A binder for this site on a Nocardia MmcQ/YjbR family DNA-binding protein faces mixed chemistry: aromatic and greasy side chains sit among charged ones, which are costly to bury without a partner.

The target: MTATGDDVRSYALALPATTEEFAWGMPIFKVERRLFLTLPEDETSMAVRCPVVDRDELVQAEPDKFWIAGHEANNPWVRVRLAALDDLAEMRDIVLDSWRLAAPASLVADTVEAS

The starting nanobody: QVQLVETGGGLVQTGGSLRLSCKASGRDFVLIYSGWFRQAPGKERDFVAKINWDGDSITYADSVKGRFTISRDNASNMVYLLMNNLKPEDTAVYYCAALVFELGPGEGLTPETYWGQGTQVTVSS

Co-folded model of the target and the binder:
Amino acid sequence: MTATGDDVRSYALALPATTEEFAWGMPIFKVERRLFLTLPEDETSMAVRCPVVDRDELVQAEPDKFWIAGHEANNPWVRVRLAALDDLAEMRDIVLDSWRLAAPASLVADTVEAS
Amino acid sequence: QVQLVETGGGLVQTGGSLRLSCKASGRDFVLIYSGWFRQAPGKERDFVAKINWDGDSITYADSVKGRFTISRDNASNMVYLLMNNLKPEDTAVYYCAALVFELGPGEGLTPETYWGQGTQVTVSS
């Protein structure tokens, strides 16, 4: 099934220590005050943390799913087209990877042990 | 850090027009939205209009729809607010604002809003 903004929001808020705030009406998600996810207003895409090297590889390999906004070329951030993702599990993996990059190391370790 | 400088305010008669301009400068930021807010005496700062970097997501406050037009020129780092059919209730200090992500510790992006100093628009009867 194609992921929606509601699917992204529901999954993100279930992650430990994650809160939703709004920046000029755009939902943004933080783990212990560190940004890891945004939902632009029409919620057809999301943006997540991704190291620049990995991001560039994703965009090259799957340009239907991933892209870089023009002025974001040097930032560790990637845009994701929700309708292009294979399923909800892919959406969850992308969100979780971004959460892990932002979360304190102790929180990440606790989450891995619980799985 | 971002600096925003507004120009174009002034005194105009009811039914008149003004164009406000805002120039953004600075480094180490990613511009997400540019926008305009206004504050009349004794009131809170109210949203007027916003536009994303690509120019394909534009939002207006209901009170200005059809009268005001926001636009941007990325080559010059300018954002504009064209205000037509001005009314006395549009009298306010108009602030340019920008939502940016700044590069933070550990390669994180930090959302910040920057404000200009404001420019007075006065609409006389």
């Amino acid at each position: 099934m194609t992921a929606t903004g509601d699917d992204v929001r529901s999954y993100a808020l279930a992650l430990p220590a994650t809160t939703e705030e709004f920046a000029w009406g755009m939902p943004i998600f933080k783990v212990e005050r560190r940004l890891f996810l945004t939902l632009p207003e029409d919620e057809t895409s999301m943006a997540v943390r991704c190291p620049v090297v990995d991001r560039d590889e994703l965009v090259q390999a799957e340009p239907d799913k991933f892209w870089i906004a023009g002025h974001e070329a040097n930032n560790p951030w990637v845009r994701v087209r929700l309708a292009a993702l294979d399923d909800l599990a892919e959406m969850r993996d992308i969100v979780l990877d971004s959460w892990r990059l932002a979360a304190p190391a102790s929180l990440v370790a606790d989450t891995v042990e619980a799985s | 850090q971002v600096q925003l400088v507004e120009t174009g305010g002034g005194l105009v008669q009811t039914g008149g027009s003004l164009r406000l301009s805002c120039k953004a400068s600075g480094r180490d930021f990613v511009l997400i939205y540019s926008g305009w807010f206004r504050q009349a005496p004794g009131k809170e700062r109210d949203f007027v209009a916003k536009i994303n970097w690509d120019g394909d997501s534009i939002t207006y406050a209901d009170s200005v729809k059809g009268r005001f037009t926001i636009s941007r020129d990325n080559a010059s780092n300018m954002v504009y607010l064209l205000m037509n059919n001005l009314k006395p209730e549009d009298t306010a200090v108009y602030y340019c604002a920008a939502l940016v992500f700044e590069l933070g510790p550990g390669e994180g992006l930090t959302p910040e809003t920057y404000w200009g100093q404001g420019t007075q628009v006065t609409v006389s009867s």

Numbering runs sequentially along each chain, rather than by an antibody scheme. Every structure and effect on binding here is computed rather than measured.

Problem: Classify the nanobody mutations W53->S, A97->V and G108->W, taken together, as affinity-enhancing, affinity-reducing or neutral.

Solution: Affinity-reducing, by prediction. W53 in CDR2 originally hydrogen-bonds to target H71, while in CDR3, A97 rests on target W24 and G108 grazes target R49. The variant cannot be placed reliably, so the cause stays open.

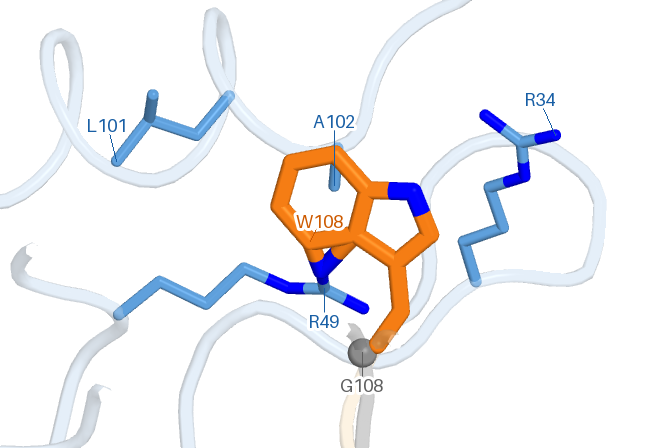
G108->W near target R34 and R49, with old side chains gray, new ones orange and target residues blue. Throughout, dashed lines are the polar contacts of just the one model drawn; a bond that most other predictions lack is treated as absent in the text.

Problem: Would T59->Y, L103->F and T113->L strengthen the grip?

Solution: No, the predicted grip is far weaker. Binder T59 and L103 have little contact to lose, but T113 hydrogen-bonds to target W24. Leucine's side chain cannot, a possible cause, though the new pose is uncertain.

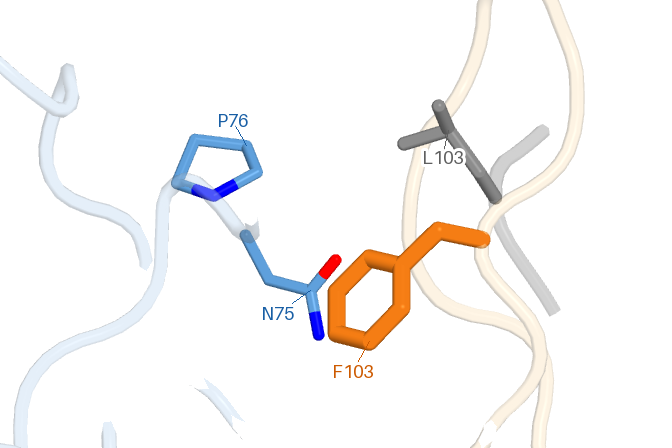
L103->F beside target N75 and P76.

Problem: Are G104->L, G106->D and T110->I, all in CDR3, bad news for binding?

Solution: No, the prediction is good news, and this becomes the best design so far. D106 forms a salt bridge with target R34, which L104 brushes, while I110 makes no lasting contact. Binder L109 also gains a backbone hydrogen bond to target L35. Charge pairing may help, as may replacing flexible glycines.

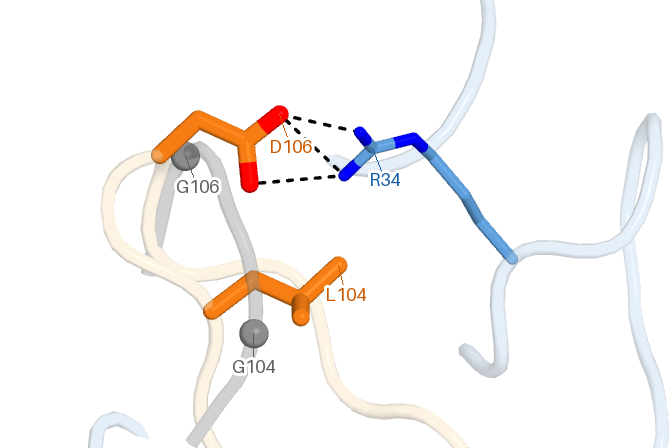
G106->D and G104->L beside target R34.

Problem: Evaluate Y33->R, K50->R and L99->I: better binder, worse or equivalent?

Solution: Far worse, as modelled, with no dependable pose. The original residues, one from each CDR, all press against target W24, so the mutations may disrupt the pocket around its ring.

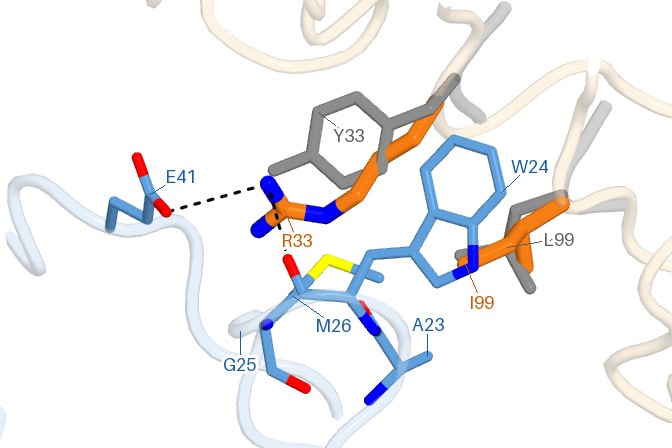
Y33->R and L99->I around target A23, W24 and E41.

Problem: Assume K50->D and A98->V are introduced. Is binding predicted to drop?

Solution: Yes, steeply. Binder A98 only skims target W24, but K50 lies along it and hydrogen-bonds to its backbone. Short, negative aspartate probably does neither, although no reliable pose confirms this.

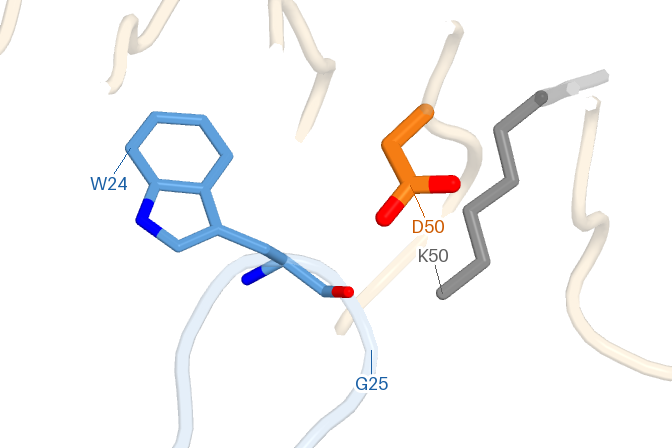
K50->D beside target W24 and G25.

Problem: Does Y33->N with L99->T enhance affinity, reduce it or leave it unchanged?

Solution: It greatly reduces predicted affinity. Binder Y33 covers target W24 and hydrogen-bonds to target E41, while L99 covers target A23 and W24. The new arrangement is unclear, but smaller polar side chains would offer less hydrophobic surface.

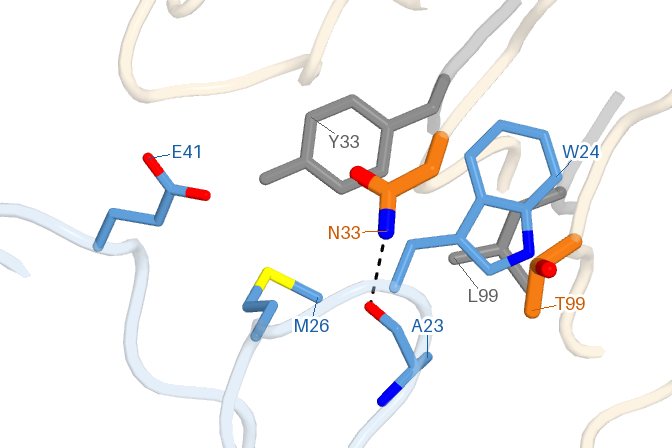
Y33->N and L99->T near target A23, W24 and E41.

Problem: Would V30->I and I32->V in CDR1 tighten the hold?

Solution: Yes, modelled binding strengthens, and both are carried forward. The longer I30 keeps target E72 and N75 and adds H71 and W77, while V32 still meets target M26. That packing seems to outweigh losing binder D106's salt bridge and L109's backbone bond.

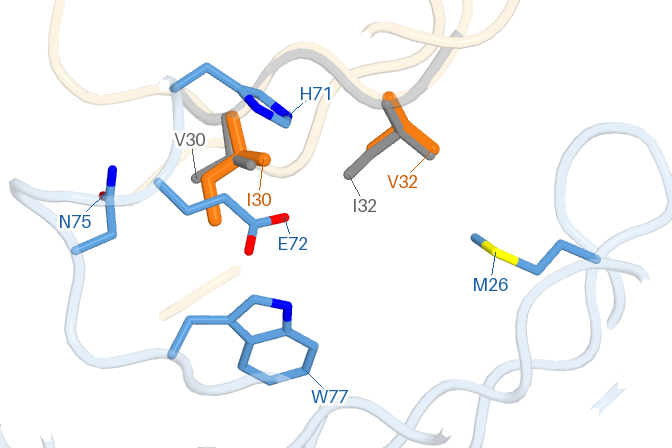
V30->I and I32->V among target M26, H71, E72, N75 and W77.

Problem: May I ask whether Y33->R with K50->F is bad news?

Solution: Yes, predicted binding weakens. Both newcomers contact target W24, and R33 takes over the hydrogen bond to its backbone. Tyrosine's bond to target E41 disappears, however, suggesting that covering the tryptophan is not enough.

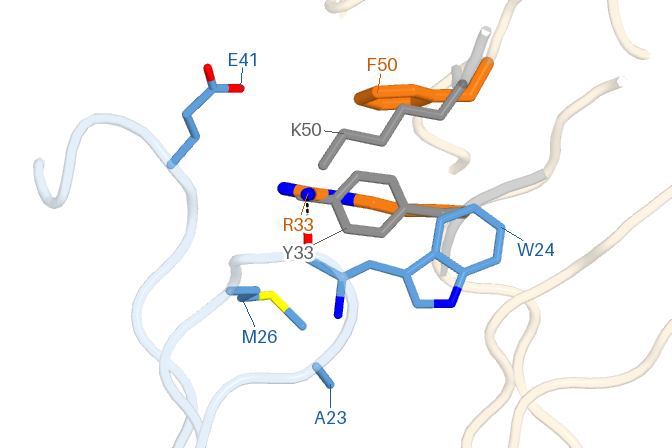
Y33->R and K50->F around target W24 and E41.

Problem: Do I30->Y and A97->F make a better, worse or equivalent binder?

Solution: A much worse one, by computation, with no trustworthy placement. I30 already fits against the target's H71 loop, and A97 against target W24, so bulky rings may crowd both spots.

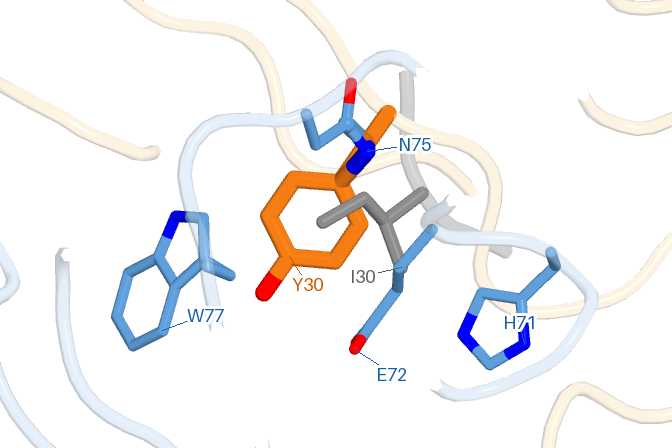
I30->Y near target H71, E72, N75 and W77.

Problem: Given L31->V, S34->I and L103->Y, is binding expected to fall?

Solution: Yes, it is predicted to fall. Binder position 31 loses its backbone hydrogen bond to target H71, perhaps because branched valine shifts CDR1, and P111 leaves target K30. The other two mutations change no contacts.

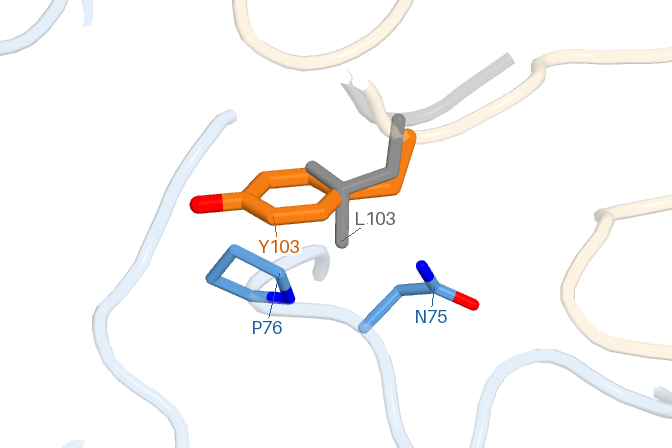
L103->Y beside target N75 and P76.

Problem: Classify L103->T, E107->G and T113->N in CDR3: enhancing, reducing or neutral?

Solution: Predicted to enhance affinity, so all three join the best design so far. N113 keeps the hydrogen bond to target W24, while T103 and G107 loosen contact with target P76 and R49. The gain may come from the loop resettling: binder L104 leans on target R34, D106 regains its salt bridge and L109 its backbone bond.

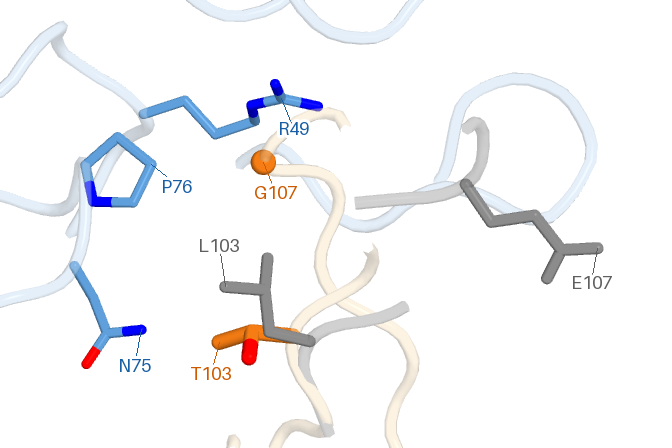
E107->G and L103->T near target R49, N75 and P76, with the old binder laid onto the new pose.

Problem: Would K50->W, F101->V and G107->H improve the grip?

Solution: No, the computed grip weakens sharply, and the pose is unresolved. G107 has only glancing contacts, so likelier causes are losing lysine's bond to target W24 or F101's ring against target L35, T38 and W77.

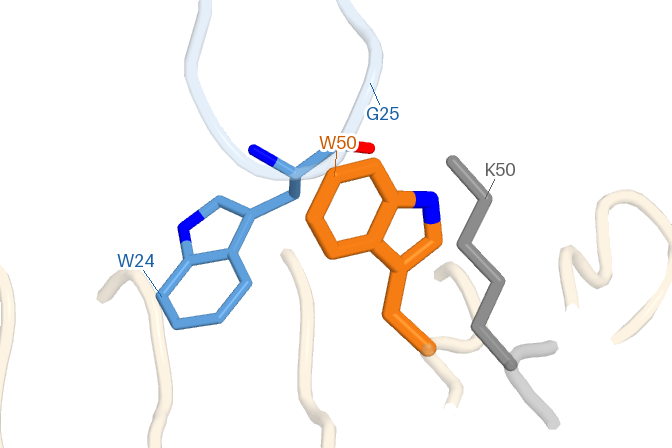
K50->W beside target W24 and G25.

Problem: Do Y33->A, L99->F and L109->Y spell trouble for binding?

Solution: Yes, serious trouble is predicted. F99 and Y109 touch more of the target than the leucines do, but A33 gives up target M26 and the hydrogen bond to target E41. Extra aromatic contact apparently fails to compensate.

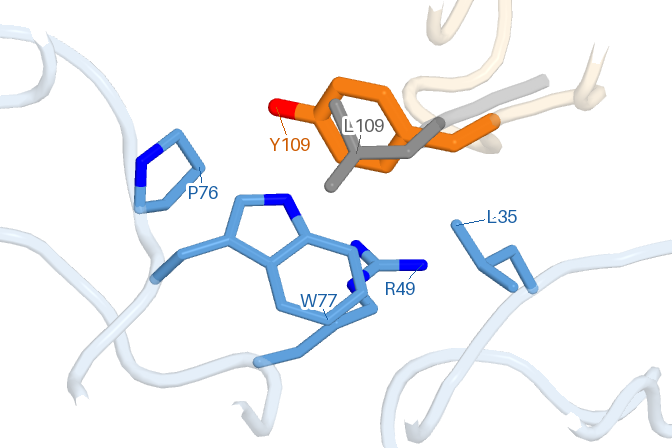
L109->Y among target L35, R49, P76 and W77.

Problem: Evaluate V32->A, S57->K and L104->V: better, worse or equivalent?

Solution: Far worse in the prediction. K57 in CDR2 trades serine's hydrogen bond with target E41 for a salt bridge with target D42, and the shorter V104 loses target R34. Either could matter, while A32 still just brushes target M26.

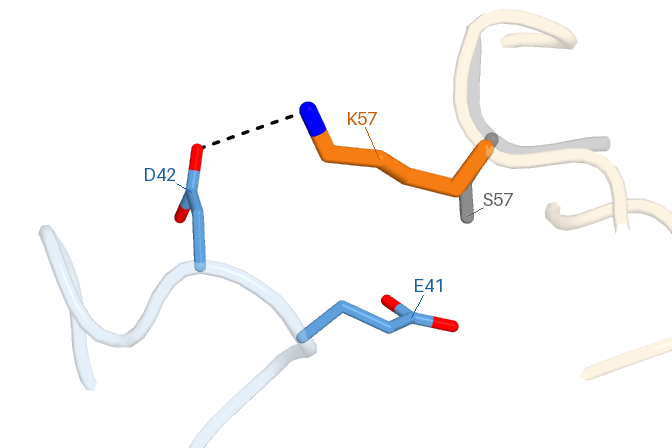
S57->K beside target E41 and D42.

Problem: Suppose S57->R and G108->V are introduced. Does predicted binding drop?

Solution: Yes, it drops. R57 also pairs with target D42 at the expense of the E41 hydrogen bond, again seemingly a poor trade. V108 reaches target R34, but binder L104 loses that residue and L109 leaves target L35.

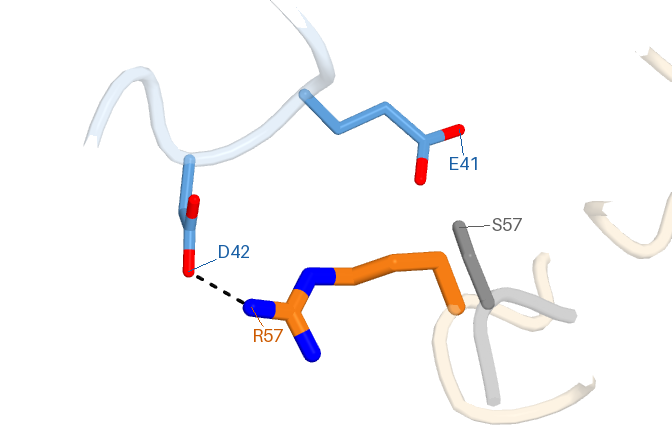
S57->R beside target E41 and D42.

Problem: How would you classify the effect of D54->T, L104->G and P111->A on affinity?

Solution: As a predicted reduction. Binder D54 has little contact to lose, but G104 abandons target R34, and A111 loses proline's fit against target I28 and K30. Trimming these side chains probably costs packing, and binder L31's backbone bond goes too.

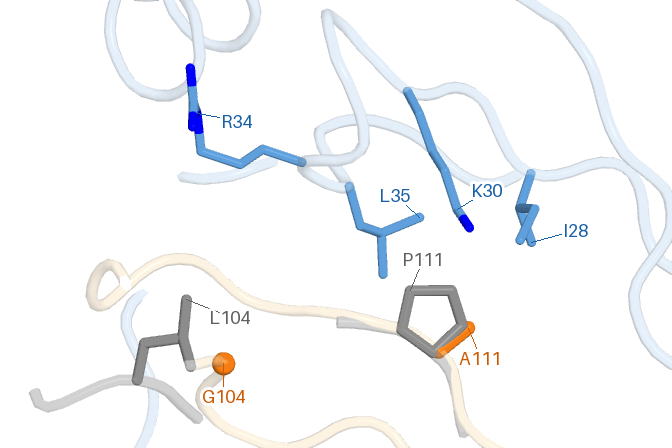
P111->A and L104->G near target I28, K30 and R34.

Problem: Would I30->Y, L99->S and P111->K strengthen binding?

Solution: No, it is expected to weaken greatly. No convincing pose emerges, but each mutation replaces a nonpolar contact with something more polar, plausibly uncovering target W24 and putting a positive charge near target K30.

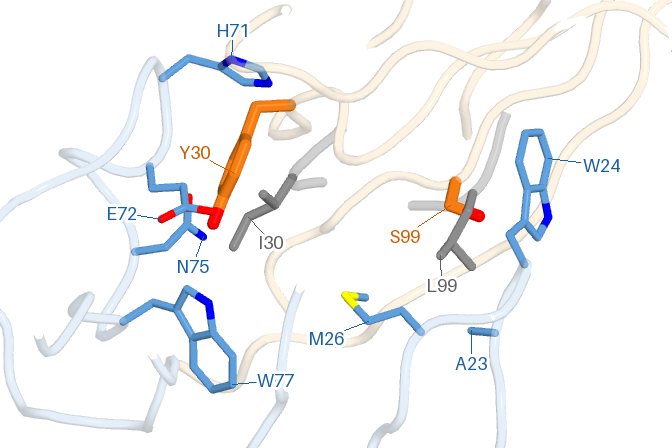
I30->Y and L99->S near target W24, E72 and N75, with the variant laid onto the earlier design's pose.

Problem: Is the combination of K50->L, W53->L and L104->N bad news?

Solution: Yes, very bad for predicted binding. Leucine side chains cannot replace the hydrogen bonds to target W24 and H71, and asparagine offers target R34 less packing surface. Without a settled pose, these reasons remain inferences.

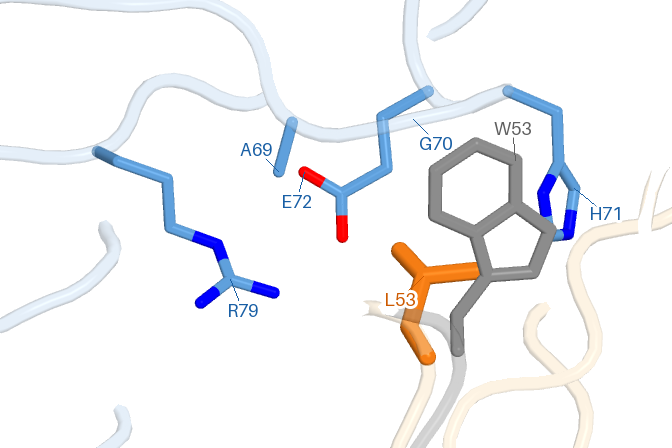
W53->L near target G70 and H71, with the variant laid onto the earlier design's pose.

Problem: Weigh W53->N, F101->L and T103->L: better binder, worse or equivalent?

Solution: Much worse, as computed. N53 loses tryptophan's packing on target G70 and H71 and its hydrogen bond, and binder L101 no longer reaches target T38. L103 picks up target P76, apparently too little to offset losing both aromatics.

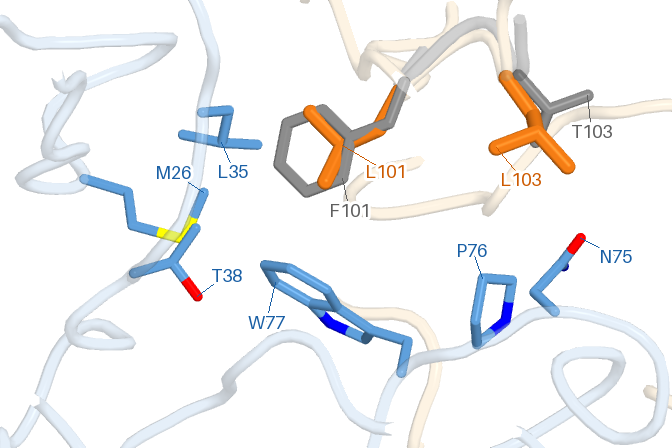
F101->L and T103->L among target L35, T38, P76 and W77.

The best design overall carries V30->I, I32->V, L103->T, G104->L, G106->D, E107->G, T110->I and T113->N. It is predicted to bind far better than the start, with moderate confidence in its interface.

Its sequence: QVQLVETGGGLVQTGGSLRLSCKASGRDFILVYSGWFRQAPGKERDFVAKINWDGDSITYADSVKGRFTISRDNASNMVYLLMNNLKPEDTAVYYCAALVFETLPDGGLIPENYWGQGTQVTVSS

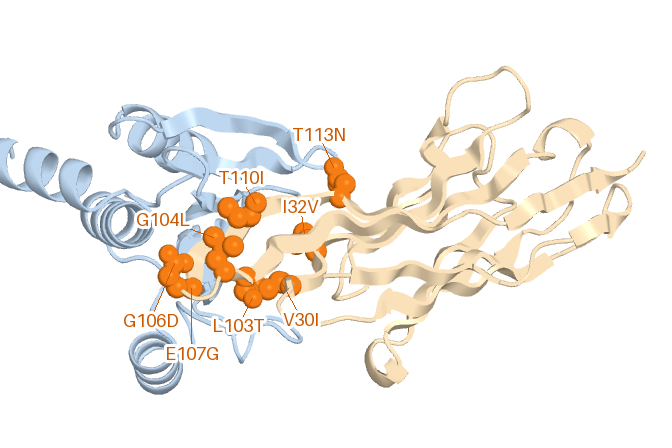
The final complex, with the target pale blue, the binder pale orange and changed side chains as orange spheres.

So what does this target want? The predictions favor a pocket around target W24, lined by binder Y33, framework F37, K50, a small A97 and L99, with hydrogen bonds from K50 and N113. Nearby, target E41 suits the hydroxyls of binder Y33 and S57. The target's H71 loop is held by the binder's aromatic W53, aliphatic I30 and L31 backbone.

In CDR3, they favor hydrophobic F101 and L109 on target L35 and W77, P111 on target I28 and K30, and greasy L104 with acidic D106 at target R34. They disfavor designs that rebuild the tryptophan pocket, put a long positive side chain at binder position 57 or tyrosine at 30, or shrink 53, 101 or 104. Because the mutations come in groups, each single-position preference remains an inference.